# Shaping a nanobody against a NUDIX protein, step by step

The target is a MutT/NUDIX family protein from the Parcubacteria group, possibly a single domain of it.

Target sequence: METVTRIAGVIIQDEKMLMVLGKYQELWTPGGRIEPGETDEACLKRELKEEMGVELLSCKFFKEYTNPSFYHPERTTIERIYIAKVSGQIKPASEIRDFVWLCKEDFENKKYLMIGSDQEKLIPDLIKAGIW

The binder is a nanobody (VHH) of 119 residues.

Starting sequence: QVKLEESGGGLVQAGRSLRLSCAASEHLSSSQFLGWFRQAPGKERESVAVINVNGGVTSYADSVKGRFTISRDNAKKTLYLQMNSLKPEDTAVYYCAALYFGSSFWSSWGQGTQVTVSS

The predicted pose of the binder on its target:
């Protein structure tokens, strides 16, 4: 069984959470696989620049989750979540990656498809913690 | 949980077509996602095609895009995979799977159906 570590950032602006679209149009927190020799913060900075074209200003560790991989269910994904602040205004930019600003109403009404770990674990934890 | 049973696999010549069926014990709309996965010899199981609960959004692995079509028939509680222009590299056991609302993983799986594509 292969284990993959993913670093992801929760970015909240104007009470909306930034989510990126996956291969099957499902929402994910922005982030990616950590590379050998990277720190979590270096990984997050790199991934946010690649996906969004923004600079990471600060991040604070929130929580670690372990889940089966969505695309490869025999793999295990470890996801380390940071609360992140980024520079500038995030543009809707299809040339970088498709994304959604998720509001609470749309989350509660299940307007978008979302991987179950975010829906069942991360977002409830963020709400309980008063972060969203 | 929904019980899922695949059928329609077999031996087929490259360039030909097959249609796989997946019979479900419940209405398909009880699942947030329905999908087809495959496992080739010596490889891990991988996603092939996924359809959402709304039925209007379908997505495919790059290796099958343009050749495979996922569809569903709610009245018959059946998920389909139309596989056209089959290649030897499509040889695998094919599984249908369901991801329920509120689940973090694919929790219902069929037993699988073998597809073998000869050159």

Residues are numbered sequentially along each chain, not by an antibody scheme. The site on the target is mostly loops: K23 and Y24, the stretch from F70 to R75, the stretch from K110 to M114, and G116. Strand residues E2, Q25 and E26 and helix residues Q119 and E120 complete it.

Every structure and outcome described here is a computational prediction, not a measurement. Each step makes one or more replacements in the baseline, the best design so far, and is compared with it. The first baseline is the starting nanobody, which cannot be placed reliably on the target.

## 1. F33P + V57D

Binder F33 lies in CDR1 and V57 in CDR2, and neither has contacts that can be trusted yet. What happens when they become a rigid proline and a negatively charged aspartate?

Result: The pair is predicted to be damaging, and the baseline stays. The nanobody's position remains uncertain, so contacts offer no explanation. Proline removes a backbone hydrogen-bond donor and aspartate is costly to bury, but either replacement could be responsible.

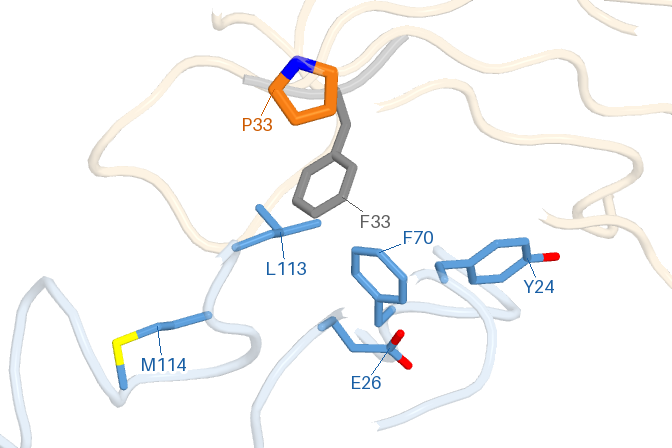
F33P, with the old side chain in gray, the new one in orange, and target residues Y24, E26, F70, L113 and M114 in blue. Dashes in these pictures mark polar contacts in a single prediction; the text goes by what most predictions agree on, which may be fewer bonds.

## 2. V57Y

Binder V57 is a small, branched hydrophobic residue with no established partner. How does a large aromatic side chain fare at this CDR2 position?

Result: The design ranks worse and is set aside. Tyrosine often serves well in antibody interfaces, but here no dependable binding mode emerges, and the cause of the decline is unclear.

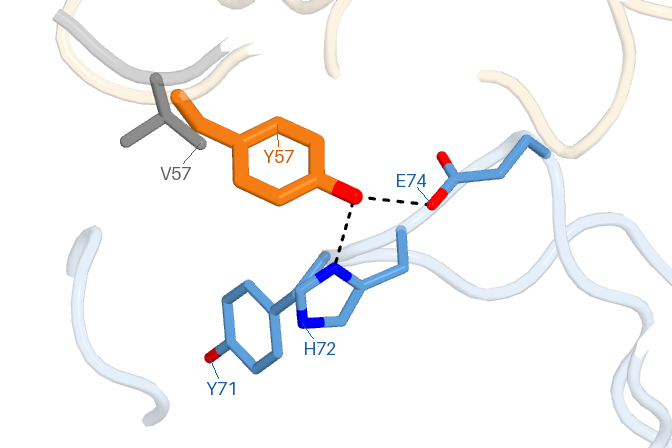
V57Y, with the old binder overlaid on the new pose and target Y71, H72 and E74 drawn.

## 3. F33E

Binder F33, also without a known partner, offers a flat, nonpolar ring. What follows from exchanging it for a charged glutamate?

Result: This replacement is predicted to be damaging, so F33 stays. The placement is still unreliable. The position may prefer a nonpolar side chain, though there are no contacts to confirm that.

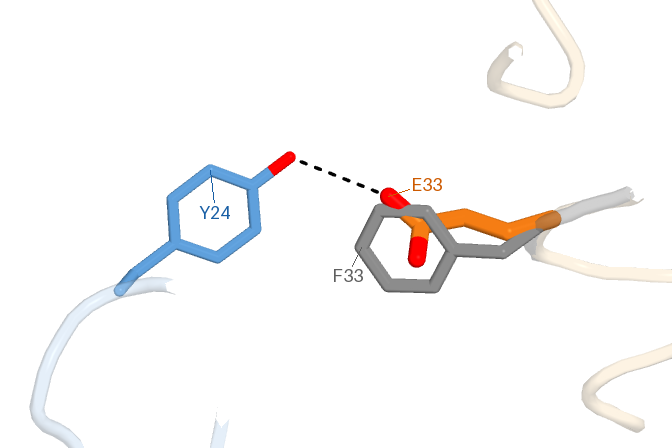
F33E, with the old binder overlaid on the new pose and target Y24 drawn.

## 4. Y100S

Binder Y100 belongs to CDR3, often a nanobody's main binding loop, but its contacts cannot yet be assigned. Does it matter if the ring goes and only a small hydroxyl side chain remains?

Result: Serine is predicted to be tolerated. The design ranks about level with the baseline and still has no settled position, so the replacement is not kept.

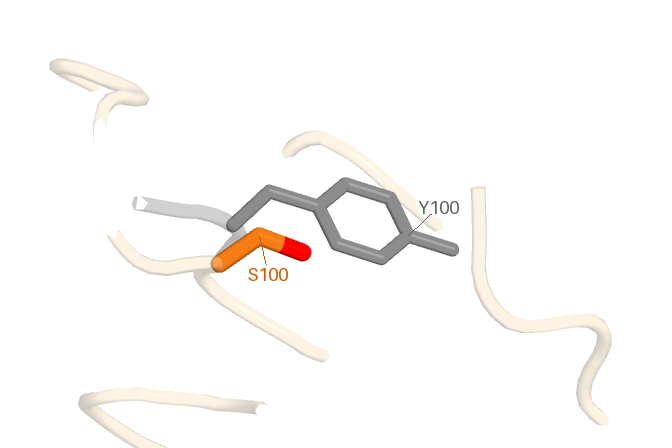
Y100S, with no target residue close enough to be drawn.

## 5. S59G

Binder S59, at the end of CDR2, likewise has no reliable contacts. What is the effect of removing its side chain altogether?

Result: The design ranks better, and S59G enters the baseline. The nanobody can now be placed on the target, with G59 grazing target Y24. So light a contact is unlikely to explain the gain by itself. Glycine may instead leave room for the tyrosine, or let the binder's backbone adjust around it.

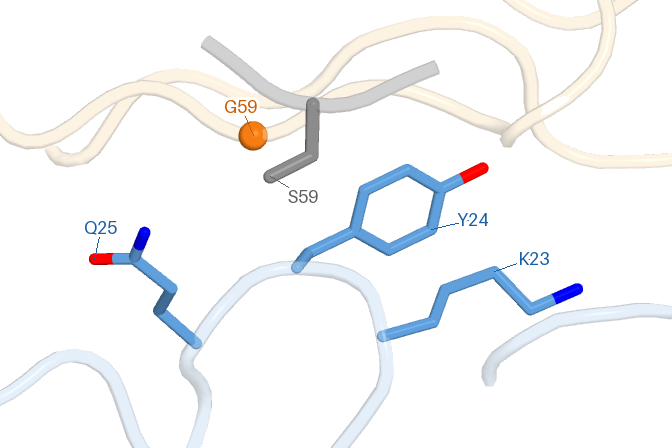
S59G, shown with target K23, Y24 and Q25.

## 6. G55S

Binder G55, also in CDR2, has no consistent contact with the target. What does adding a small polar side chain do here?

Result: The ranking hardly moves, so serine is predicted to be tolerated but is not adopted. S55 finds no steady partner either. Elsewhere, binder S104 comes to rest against target S117, with no evident benefit.

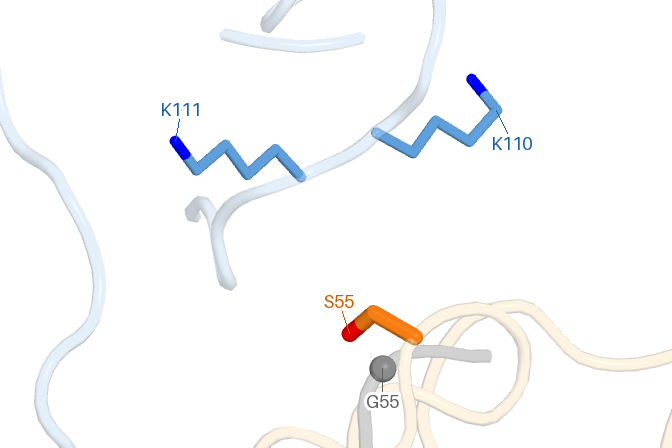
G55S, shown with target K110 and K111.

## 7. F105Y

Binder F105 in CDR3 lies against target P68, a familiar pairing of an aromatic ring with proline. How does the design respond to a hydroxyl on that ring?

Result: It ranks about the same, and the baseline keeps F105. Y105 meets P68 just as phenylalanine does, which suggests that the shared ring provides the contact and the hydroxyl adds little in this setting.

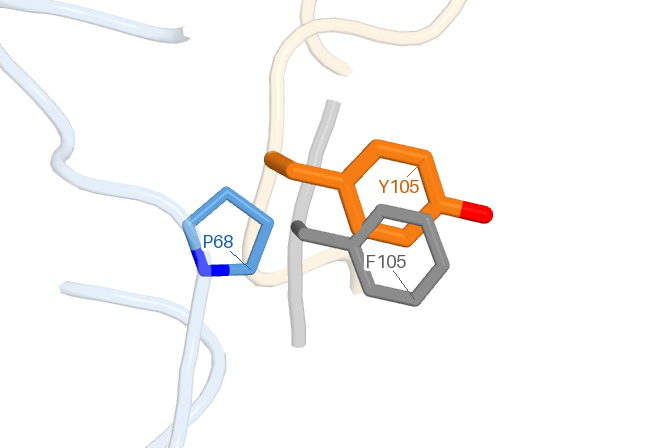
F105Y, shown with target P68.

## 8. V57Y + G102R

Binder V57 now brushes target Q25, while G102 in CDR3 lies just within reach of target E120. What comes of enlarging both, one to an aromatic and the other to a positively charged residue?

Result: The combination is predicted to be damaging and is dropped. Y57 presses more fully against Q25, but R102 only skims E120, with no salt bridge. Binder S47 also loses its hydrogen bond to the backbone of target Y71. Since V57Y ranks worse alone in step 2, it is the likelier culprit, though that comparison uses an earlier baseline.

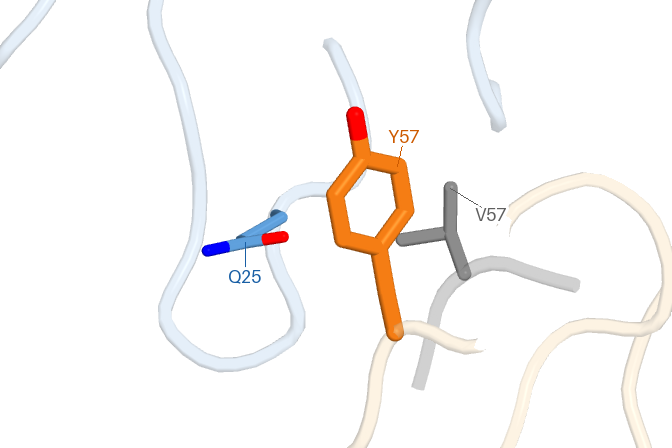
V57Y, shown with target Q25.

## 9. F33V + T58G

Binder F33 sits against target L113, whereas T58 in CDR2 has no lasting contact. What happens when both shrink?

Result: Together they are predicted to be advantageous, and both join the baseline. V33 keeps the hydrophobic contact with L113, and G58 lightly meets target K23, Y24 and Q25. Binder F101 gains packing against target Y112 and L113, while binder Q32 gives up a hydrogen bond to target Q119. Smaller residues may let the surfaces settle closer together, but the credit cannot be divided between them.

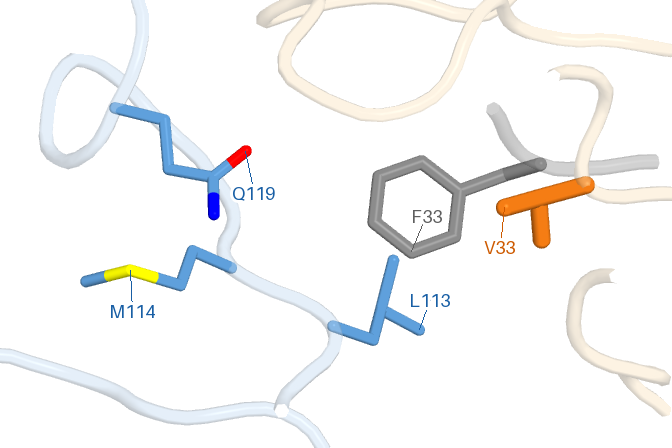
F33V, shown with target L113, M114 and Q119.

## 10. Q32N + G59S

Binder Q32 in CDR1 now lacks a steady partner, and G59 grazes target K23 and Y24. How does the design fare with a shorter amide at 32 and serine back at 59?

Result: It ranks far worse, and neither replacement is kept. N32 has no regular contact. S59 leans on Y24, while binder F101 loses its packing against target Y112 and L113. In light of step 5, the serine may hold the binder away from its preferred fit, although Q32N could contribute to the large drop.

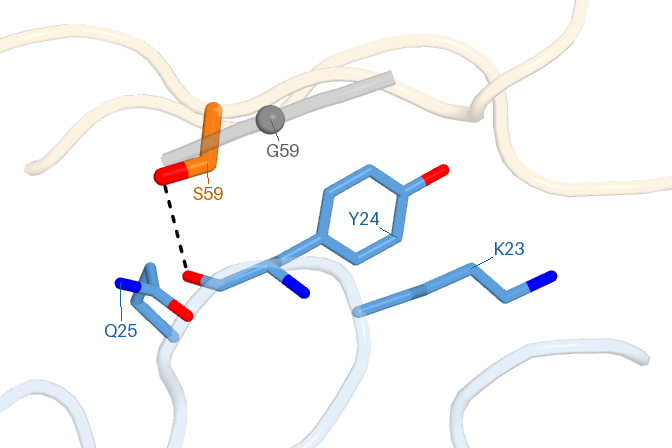
G59S, shown with target K23, Y24 and Q25.

## 11. L28I + G58T

Binder L28 in CDR1 makes no consistent target contact, and G58 lies lightly along target K23, Y24 and Q25. What follows from swapping the leucine for its isomer and restoring threonine at 58?

Result: The prediction is that the pair is damaging, so the baseline holds. Neither I28 nor T58 engages the target steadily. Losing the close approach at 58 fits the idea that glycine helps there, but an effect of I28 on the binder's own loop cannot be excluded.

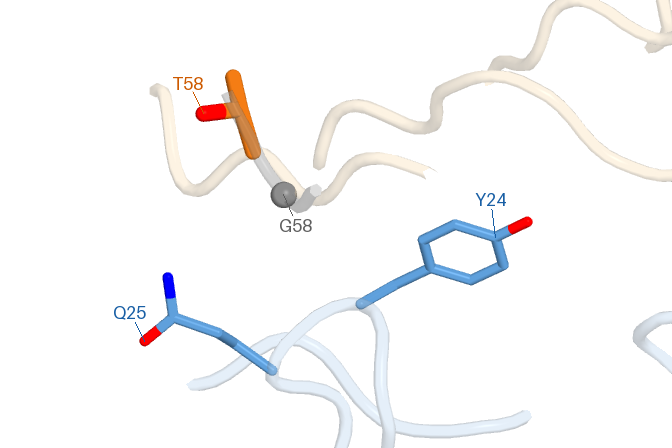
G58T, shown with target Y24 and Q25.

## 12. G59S + F101L

Binder G59 skims target K23 and Y24, and F101 in CDR3 nestles against target K110, Y112 and L113. What happens with serine at 59 and a nonaromatic hydrophobic residue at 101?

Result: This design ranks worse and is discarded. S59 again rests on Y24, and L101 retains only a glancing contact with K110. Leucine may lack the reach and flat face to cover this patch. However, F101 also loses contacts when G59S is present in step 10, so leucine cannot take the blame alone.

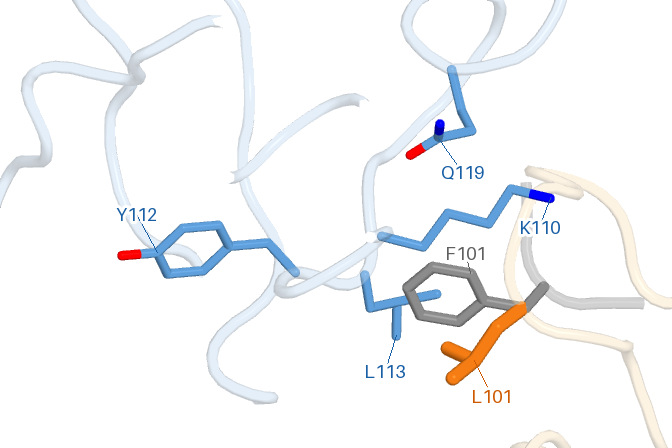
F101L, shown with target K110, Y112, L113 and Q119.

## 13. G102R + F105Y

Binder G102 is in marginal contact with target Q119 and E120, and F105 lies against target P68. What do arginine and tyrosine do together in this CDR3?

Result: The pair is predicted to be advantageous and is carried into the baseline. R102 still only brushes Q119 and E120, and Y105 has no steady target contact. The gains appear in CDR2, where binder N52 hydrogen-bonds to the backbone of target Y24 and meets target L113, and binder V53 settles against target Y112. Binder F101 loses its own contact with Y112.

The benefit therefore seems indirect, perhaps a shift in how the nanobody sits. F105Y alone is neutral in step 7, but on a different baseline, so neither replacement can be singled out.

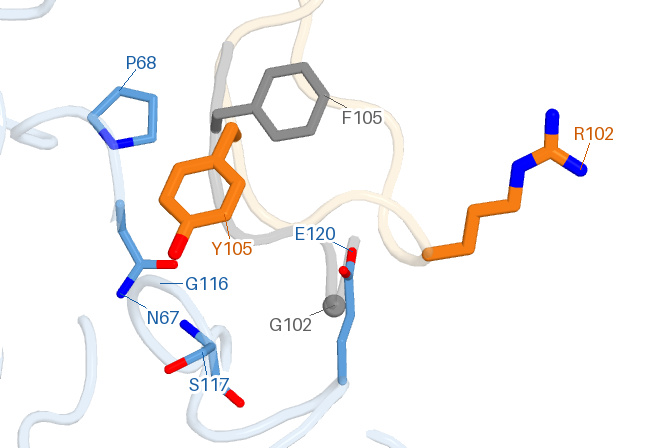
G102R + F105Y, with the old binder overlaid on the new pose and target N67, P68, G116, S117 and E120 drawn.

## 14. G58Y + G59F

Binder G58 lightly touches target K23, Y24 and Q25, and G59 does the same with K23 and Y24. What is the effect of placing two aromatic rings beside the target's tyrosine?

Result: The replacements are predicted to be severely damaging, and the glycines stay. The nanobody no longer has a reliable position on the target. There is probably too little room for the rings, or the backbone needs glycine's freedom here.

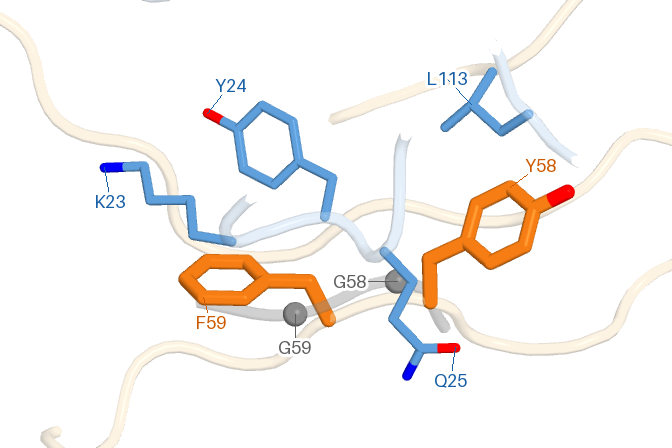
G58Y + G59F, shown with target K23, Y24, Q25 and L113.

## 15. V50I

Binder V50 in CDR2 sits against target Y24. How does a similar side chain with one more carbon fare?

Result: Isoleucine ranks worse, so valine remains. I50 keeps Y24 and also reaches target F70, but binder V53 loses its contact with target L113. The added bulk may nudge CDR2 out of place, costing more than the new contact brings.

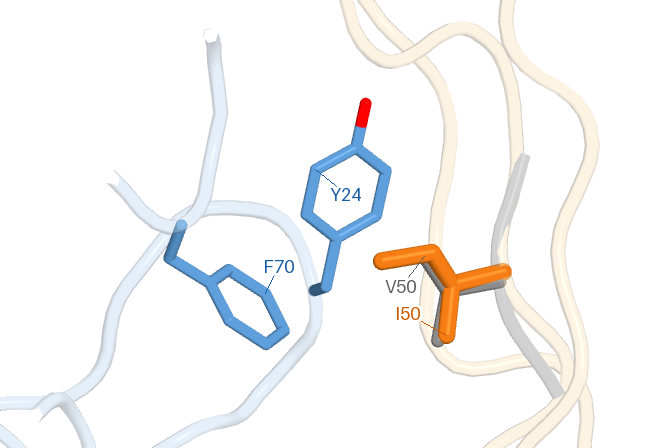
V50I, shown with target Y24 and F70.

## The final design

The best design is the one from step 13, carrying F33V + T58G + S59G + G102R + F105Y. It ranks far better than the start, and its predicted interface is of moderate confidence.

Final sequence: QVKLEESGGGLVQAGRSLRLSCAASEHLSSSQVLGWFRQAPGKERESVAVINVNGGVGGYADSVKGRFTISRDNAKKTLYLQMNSLKPEDTAVYYCAALYFRSSYWSSWGQGTQVTVSS

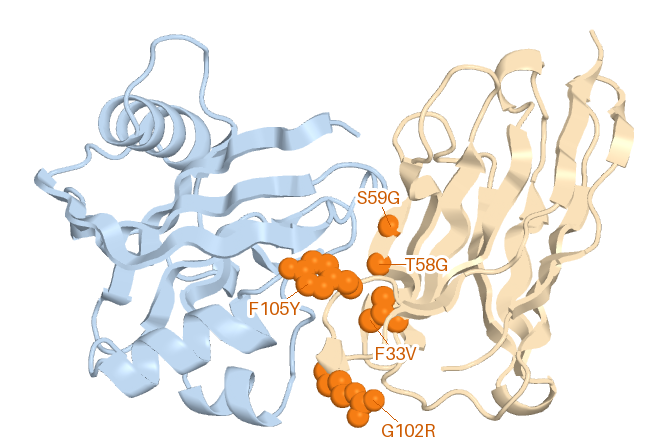
The whole final complex, with the target in pale blue, the binder in pale orange, and side chains that differ from the start as orange spheres.

## What this target wants from a binder

The predictions favor hydrophobic cover for target L113, supplied by binder V33, V53, L99 and F101. Binder V53 also meets target Y112, while the ring of F101 reaches target K110 and Q119 and its backbone hydrogen-bonds to Q119. Around target Y24, they favor compact side chains: valine at binder position 50, and a small polar N52 that hydrogen-bonds to the backbone of target Y24 and Q25.

The target's loop from F70 to R75 is held largely by residues that no step varies, so their roles rest on the model alone. Binder L99 and W106 cover target F70, and framework residues F37, R45 and W109 surround target P73. Binder S47 hydrogen-bonds to target Y24 and the backbone of Y71. Binder E44 forms a salt bridge with target R75, though it also lies near the like-charged target E2.

Above all, the predictions favor leaving room beside target K23, Y24 and Q25, with glycine at binder position 59 and probably at 58. R102 and Y105 are favored as a pair, apparently for an indirect effect. Best avoided are aromatic rings at binder positions 57 to 59, glutamate at 33 and extra bulk at 50. At this site, a side chain that gains contact locally often comes with a contact lost elsewhere.